The starting design is a 69-residue minibinder that lays its strands and a loop against cytochrome-b5 reductase from Emiliania huxleyi.

Target sequence: MTWHPFKYTPVSDNSVLGKFDLLIKRYDGGAVSQYLHALPIGAEVSFKHIKFNIKAQYPFAGKTTFTLIAAGTGIAPMYQALWKLMGTEGDNRKVTLIYGNKSPEDILLKEELDGWASRSAGRLKIVHVVGNQPDDPAPPGWADTPTYTAETGWVDEAKLKKHAFPPAEDTLVFVCGLPGMYAALCGPRNEKELKDGSTLQKLGYTADMVAKM

Starting binder: SDDDDEETIAALLKTKKGNKILVVIYIDNKGNEAVYAFLKKKNGSQFEPLDAEKIISEYLDDIESVEFQ

The predicted pose of the binder on its target:
């Protein structure tokens, strides 16, 4: 994933940049100025704790299998779920992570994720999907490892059929990533219903099986 | 719709005591924000979830560098 911080063009009321700026200005020796140098000095930005969107919370009662579908930074809520699912004594439920990135070098938390898989005794399976386009060729050396299955392109219907847990009352699918991922797989992030024609809807998932993070 | 422009920032914060904090900030096209934070202690084996409020209350004075991801 190419890193693209906020493009600052006299944006005086961006509270996220303001929260980050307060944190960074306190300790920055200059590294951050390359990305945030245009922030107005003295801009009044109230740093507030951001309410996490509580779409689905551990223990995920009634659910026995989990398919976590992420792209880029969308891994963040997935890592929170994995921390509980993989790290809670007595929880033996199975998880598949399908994680899309532009290239292998863009995969956030890769060492942690692969380590979870290797310690999971098969409970966590990881599919890393890399590519900018649906039909991009595999990068050199991109192949399966003991900790993950290597795929290329985008997270599409074929990959979901191959890797995702099937629709069932006791399955839960998480989706978090780019707007295009929501549009293709399940419909807009802020709509509970699955969009007609979206990949998950066509595969037989219902809204109660899908958490759009 | 293509109006769903969403922005994310990922940054790795390092502390003077050798801790690492990964911060991911997500902003949707409606102005809703989510902050995810993960702490890897100096002697820890992996990142663990950190309440984002603790960045300010417990680690702010100890942060020595920020690297955007």
């Amino acid at each position: 994933m190419t890193w693209h911080p906020f493009k600052y063009t006299p944006v005086s009321d961006n509270s996220v940049l303001g929260k980050f700026d307060l944190l960074i200005k306190r300790y920055d020796g200059g590294a951050v100025s390359q990305y945030l140098h245009a922030l107005p000095i003295g801009a009044e930005v109230s740093f507030k704790h951001i309410k996490f969107n509580i779409k689905a919370q551990y223990p995920f009662a009634g659910k026995t299998t989990f398919t976590l579908i992420a792209a880029g930074t969308g891994i963040a809520p997935m890592y929170q779920a994995l921390w509980k699912l993989m790290g809670t004594e007595g929880d033996n439920r199975k998880v598949t992570l399908i994680y899309g990135n532009k290239s292998p070098e863009d995969i956030l938390l890769k060492e942690e994720l692969d380590g979870w898989a290797s310690r999971s005794a098969g409970r966590l399976k990881i599919v890393h999907v890399v590519g900018n386009q649906p039909d991009d060729p595999a990068p050199p050396g991109w192949a399966d490892t003991p900790t993950y299955t290597a795929e290329t392109g985008w997270v599409d219907e074929a990959k979901l059929k191959k890797h995702a847990f099937p629709p069932a009352e006791d399955t839960l699918v998480f989706v978090c990533g780019l707007p295009g991922m929501y549009a293709a797989l399940c419909g807009p992030r802020n709509e509970k219903e699955l969009k007609d024609g979206s990949t998950l809807q066509k595969l037989g998932y219902t809204a109660d099986m899908v958490a759009k993070m | 719709s293509d109006d769903d422009d969403e922005e994310t920032i990922a940054a790795l914060l390092k502390t003077k005591k050798g801790n690492k904090i990964l911060v991911v900030i997500y902003i949707d096209n409606k102005g809703n924000e989510a902050v995810y934070a993960f702490l890897k202690k100096k002697n820890g084996s992996q990142f663990e979830p950190l309440d984002a409020e603790k960045i300010i209350s417990e680690y702010l004075d100890d942060i020595e560098s920020v690297e955007f991801q």

Nothing here is measured at the bench; every structure and every change in binding is a model's prediction.

Binder residues V24, Y36 and F38 cover a helical patch formed by target T73, A76, P77, Y79 and Q80. The binder loop from Q46 to P49 lies against target Y79, W83, L109 and E112. Each variant makes swaps in the baseline, the best binder so far.

The first swap is F38W, at a strand position touching target A76, Y79 and Q80. Once it is introduced, predicted binding weakens. The model cannot place the variant reliably; the larger ring may not fit against the helix.

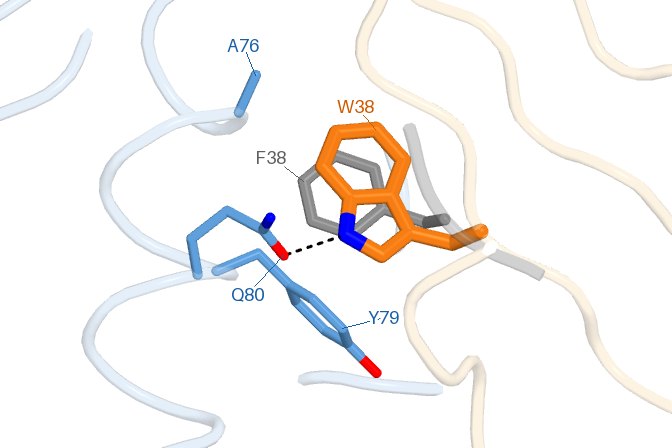
F38W beside target A76, Y79 and Q80, with the old side chain gray, the new one orange and target residues blue. Only one of the repeated predictions is pictured each time, with dashes for its possible hydrogen bonds; a bond that most other predictions lack is treated as absent in the text.

In Y36W+K40A+D61M, the old Y36 rests on target A76, P77 and Q80, K40 forms a salt bridge with target E112, and D61 has no stable partner. The variant is predicted to underperform the baseline badly. Its placement is uncertain. Crowding at the helix and loss of the charge pair are both plausible causes.

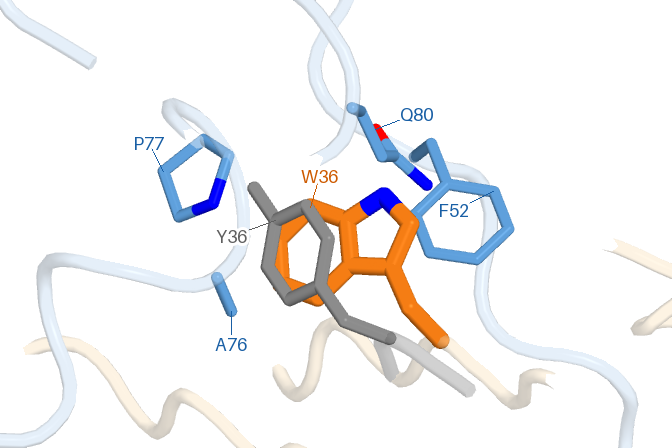
Y36W laid onto the earlier pose, with target F52, A76, P77 and Q80.

E48L replaces a loop glutamate lying against target W83. In simulations of the complex, the variant is predicted to bind less favorably than the baseline. The leucine only grazes W83 and the binder shifts, gaining hydrogen bonds from Y26 to the backbone of target T73 and G74 but losing the one from Q46 to target R119. Extra hydrophobicity apparently buys no better packing here.

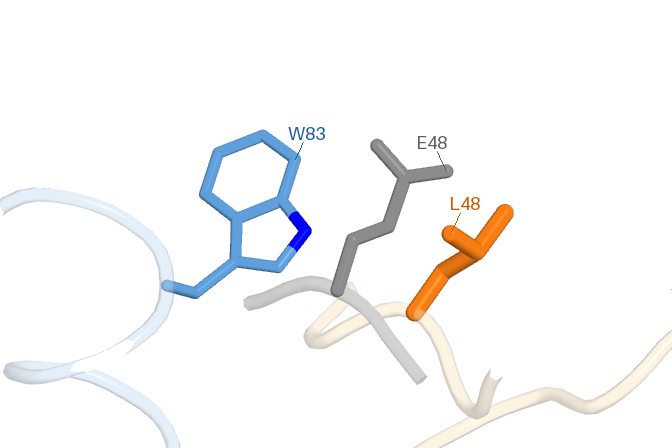
E48L beside target W83.

E33F+Y36D changes two residues of one strand: E33 touches target I50, and Y36 covers target A76, P77 and Q80. I'd call the pair a predicted loser for binding. In a shifted pose, F33 meets target Y35, L36 and F47 and pairs backbones with target K48, while D36 keeps only target A76. Losing the aromatic cover probably outweighs the new contacts.

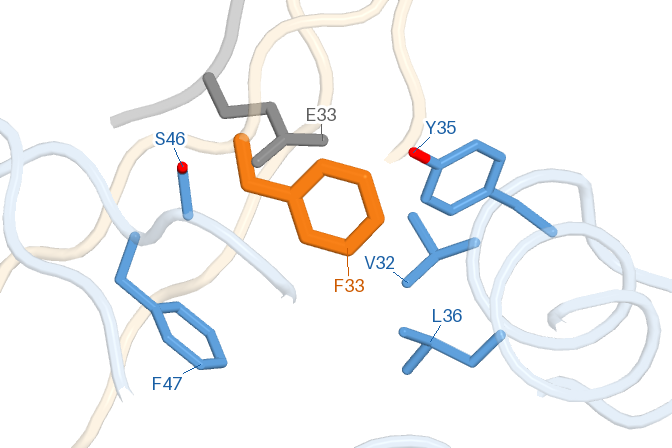
E33F with target V32, Y35, L36 and F47, the old binder laid onto the new pose.

Next is L22K+E53Q+I63V. L22 sits against target L109, while E53 and I63 only brush target H49 and L23, respectively. With these swaps in, the design becomes a weaker binder in the model. No dependable pose emerges. A charge placed against leucine is my suspect, though it is not tested alone.

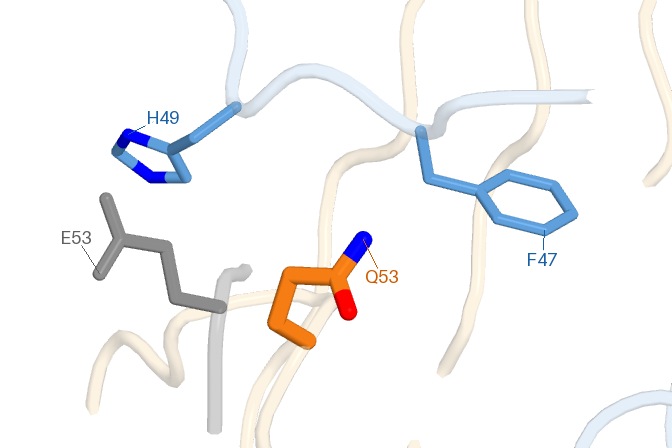
E53Q near target F47 and H49.

F47W alters a binder loop residue that nestles among target Y79, L109 and E112 and hydrogen-bonds to Y79 through its backbone. Assessed by the model, the variant falls short of the baseline. It cannot be positioned with confidence, so perhaps this niche is too tight for an indole.

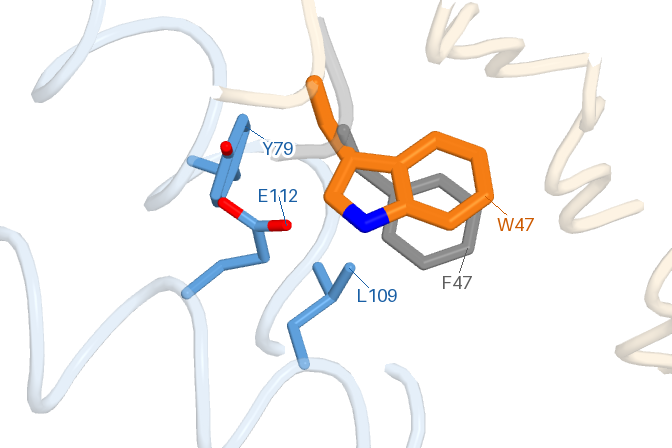
F47W with target Y79, L109 and E112.

P49F+D61Y+D62Q replaces a proline touching target W83 and two helix aspartates with no lasting contact. From the simulated complex, the variant is expected to bind far less favorably than the baseline. Its pose is unresolved. The proline may hold the loop in shape, but the three effects cannot be separated.

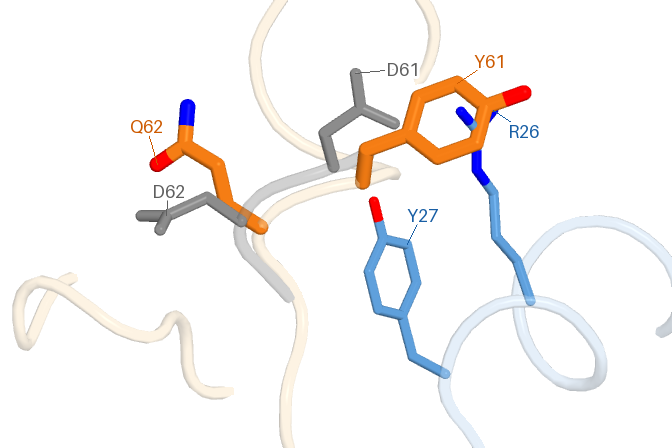
D61Y and D62Q laid onto the earlier pose, near target R26 and Y27.

E33F now comes alone, replacing the glutamate beside target I50. I'd call it a predicted winner, and it becomes the baseline. The binder shifts so that F33 touches target F20, F47, K48 and H49, with backbone hydrogen bonds to target K48 and I50. Removing an acid from this fairly hydrophobic area may be what helps. The comparison also points to Y36D as the harmful half of the earlier pair.

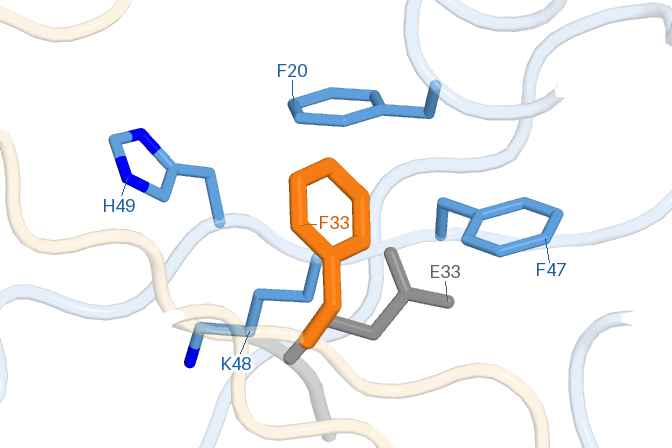
E33F with target F20, F47, K48 and H49, the old binder laid onto the new pose.

In Q46M+E53D+I56V, the old Q46 touches target W83 and hydrogen-bonds to target R119, E53 skims target H49, and I56 now rests on target K19. Once the swaps are introduced, predicted binding tightens, and all three carry forward. M46 lies against target E112 and W116, D53 against target V16, and V56 against target S15 and K19. A flexible, nonpolar methionine plausibly suits the tryptophan, though the credit belongs to the set.

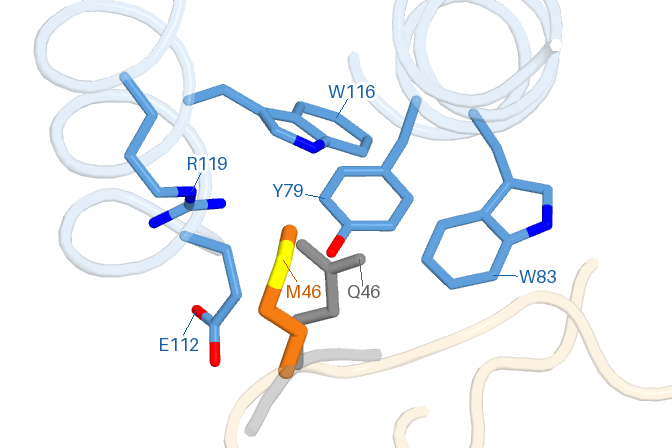
Q46M among target Y79, W83, E112, W116 and R119.

M46Y replaces that methionine on target E112 and W116. Its computed binding underperforms the baseline. The tyrosine instead touches and hydrogen-bonds to target R119, and the binder moves. The polar contact seems a poor trade for packing against W116.

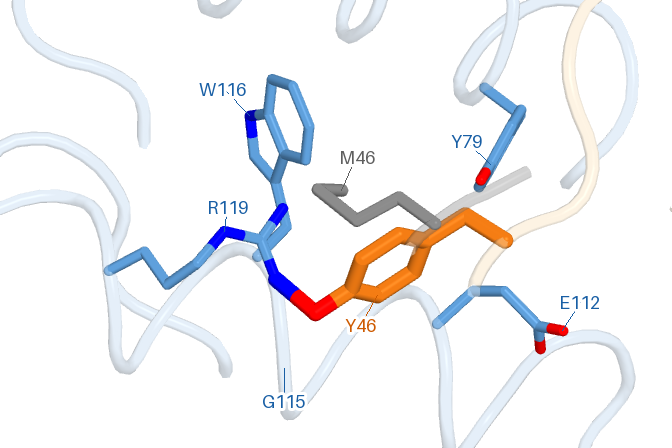
M46Y with target Y79, E112, W116 and R119.

For E7P+N32R+E48D, the old E7 grazes target G30 through S33, N32 touches target I50, and E48 touches target W83. In simulations, this variant is predicted to bind much less favorably than the baseline. In the altered pose, P7 meets target A31, R32 meets target W3 and S46, and D48 hardly reaches W83. Proline may disturb its strand, and aspartate may be too short.

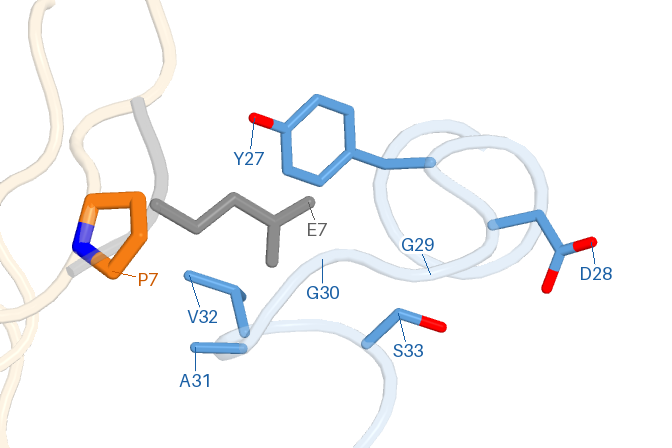
E7P beside the target stretch from Y27 to S33.

D3Y+A10F+M46R changes D3 on target P179, A10 at the fringe of target T73, and M46 on target E112 and W116. I'd expect this one to lose by a wide margin. There is no trustworthy pose to explain why, although arginine near target R119 could be repelled.

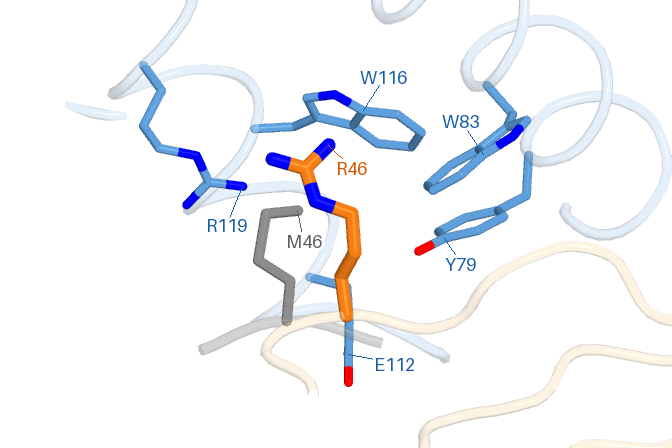
M46R among target W83, E112, W116 and R119.

T8S trims a methyl group from a strand residue touching target T73. With it, predicted binding is neither tighter nor weaker, and the baseline stays. S8 keeps the contact and adds a hydrogen bond, but the shifted binder loses a salt bridge from E6 to target R189. Gains and losses may cancel.

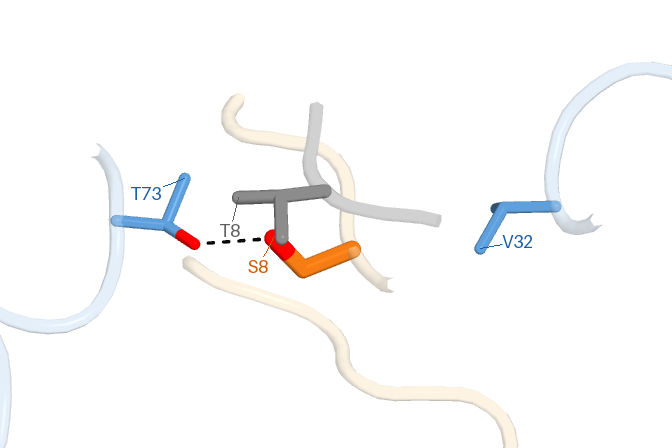
T8S with target V32 and T73.

In E6L+Y26F+D53E, the old E6 makes that salt bridge, Y26 hydrogen-bonds to the backbone of target T73, and D53 touches target V16. The variant outperforms the baseline in the model and replaces it. As the pose adjusts, F26 settles against target F52, G74, A76, P77 and C176, L6 lies along target R189, and the restored E53 has no steady partner. Dropping the hydroxyl may let the ring sit better in this largely nonpolar patch, but no variant isolates it.

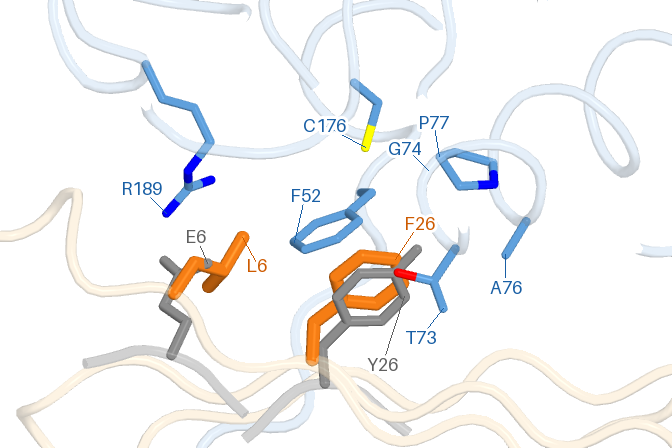
Y26F and E6L with target F52, T73, G74, A76, P77, C176 and R189.

F33A removes the ring from a residue that touches target F47 and pairs backbones with target K48 and I50. The simulated variant is expected to bind about as favorably as the baseline and is not kept. A33 still touches target F47, without the backbone bonds. Neither the ring nor the pairing appears essential.

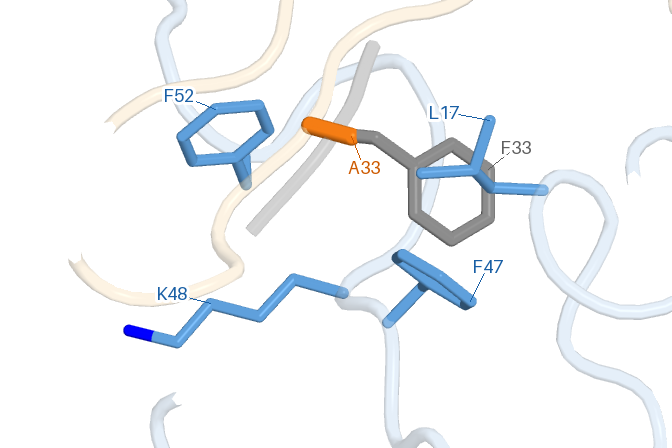
F33A with target L17, F47, K48 and F52.

I9F enlarges a strand residue resting on target Y27. I'd call it neutral for predicted binding, so I9 stays. F9 reaches target V32 and L36, while the accompanying shift takes binder F26 off target A76. The added bulk seems merely to redistribute contacts.

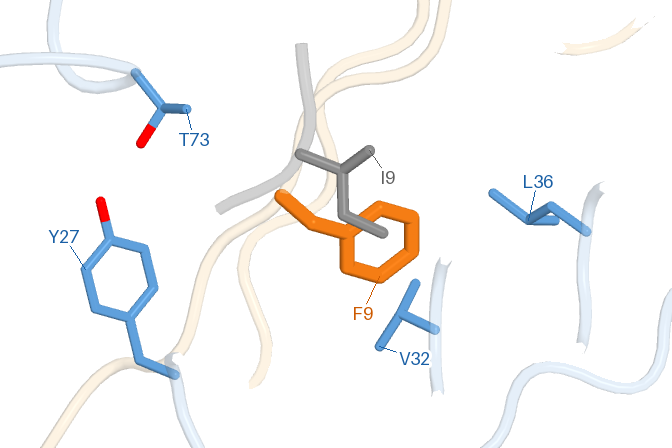
I9F with target Y27, V32, L36 and T73.

F33Q+A34D changes neighbors: F33, on target F47 and paired with the target backbone, and A34, on target I50 and F52. Once both are introduced, the design becomes a tighter predicted binder and the new baseline. The binder repositions, with the Q33 backbone hydrogen-bonding to target K7. D34 touches target P5 and forms salt bridges with target K7 and R189. An acid between two basic side chains is a likely reason, though A34D is never tried alone.

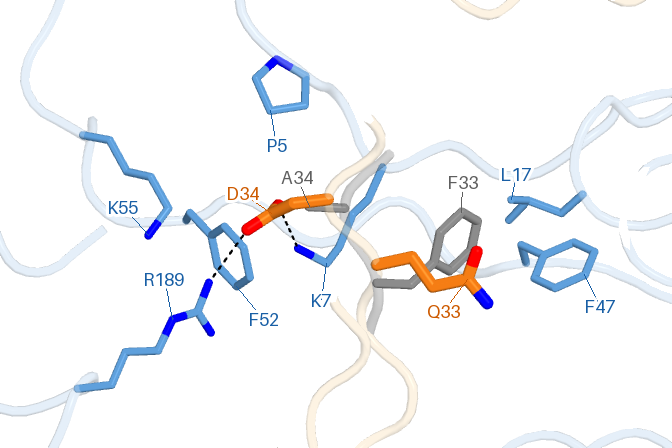
F33Q and A34D with target P5, K7, F47, F52 and R189.

E48M+D51W replaces the glutamate on target W83 and a loop aspartate with no regular contact. It is computed to underperform the baseline. M48 still touches W83 and W51 finds no partner, while a shift pulls binder M46 off W83, which it reaches in the baseline. That loss may contribute; the swapped residues' own contacts do not explain the result.

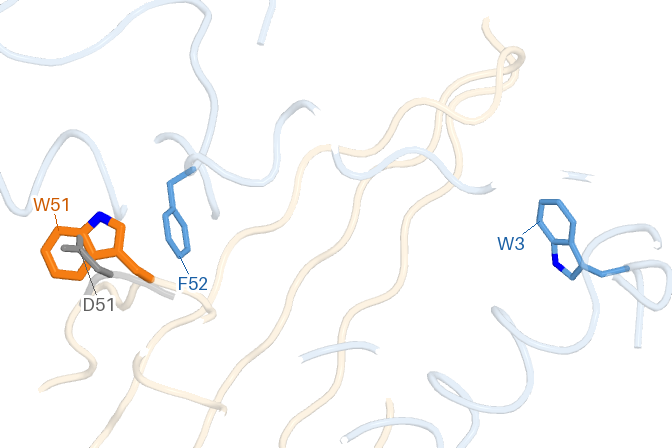
D51W with target W3 and F52.

The best design is the one that introduces F33Q+A34D. It differs from the start by E6L+Y26F+E33Q+A34D+Q46M+I56V and is predicted to bind far better, with a confidently modelled interface.

Final binder: SDDDDLETIAALLKTKKGNKILVVIFIDNKGNQDVYAFLKKKNGSMFEPLDAEKIVSEYLDDIESVEFQ

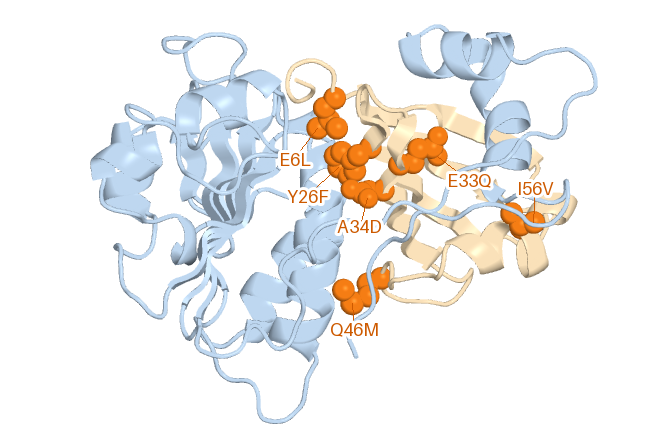
The final complex, with the target pale blue, the binder pale orange and side chains that differ from the start as orange spheres.

The predictions favor a binder that covers the target's helical patch from T73 to Q80 with aromatic rings at positions 26, 36 and 38, supported by T8 and V24. Alongside, they favor keeping binder L22 and F47 against target L109, K40 paired with target E112, and E48 and P49 on target W83. Phenylalanine at 26, a flexible nonpolar methionine at 46 beside target W116, and an acid at 34 between target K7 and R189 all look useful, though each arrives with other swaps. Binder position 33 accepts uncharged residues of quite different sizes, and positions 8 and 9 have some latitude. The predictions argue against tryptophan at binder 38 or 47, aspartate at 36, tyrosine at 46 and leucine at 48. On the weaker evidence of combined swaps, they also discourage a charge at 22, proline at 7, and giving up K40 or P49.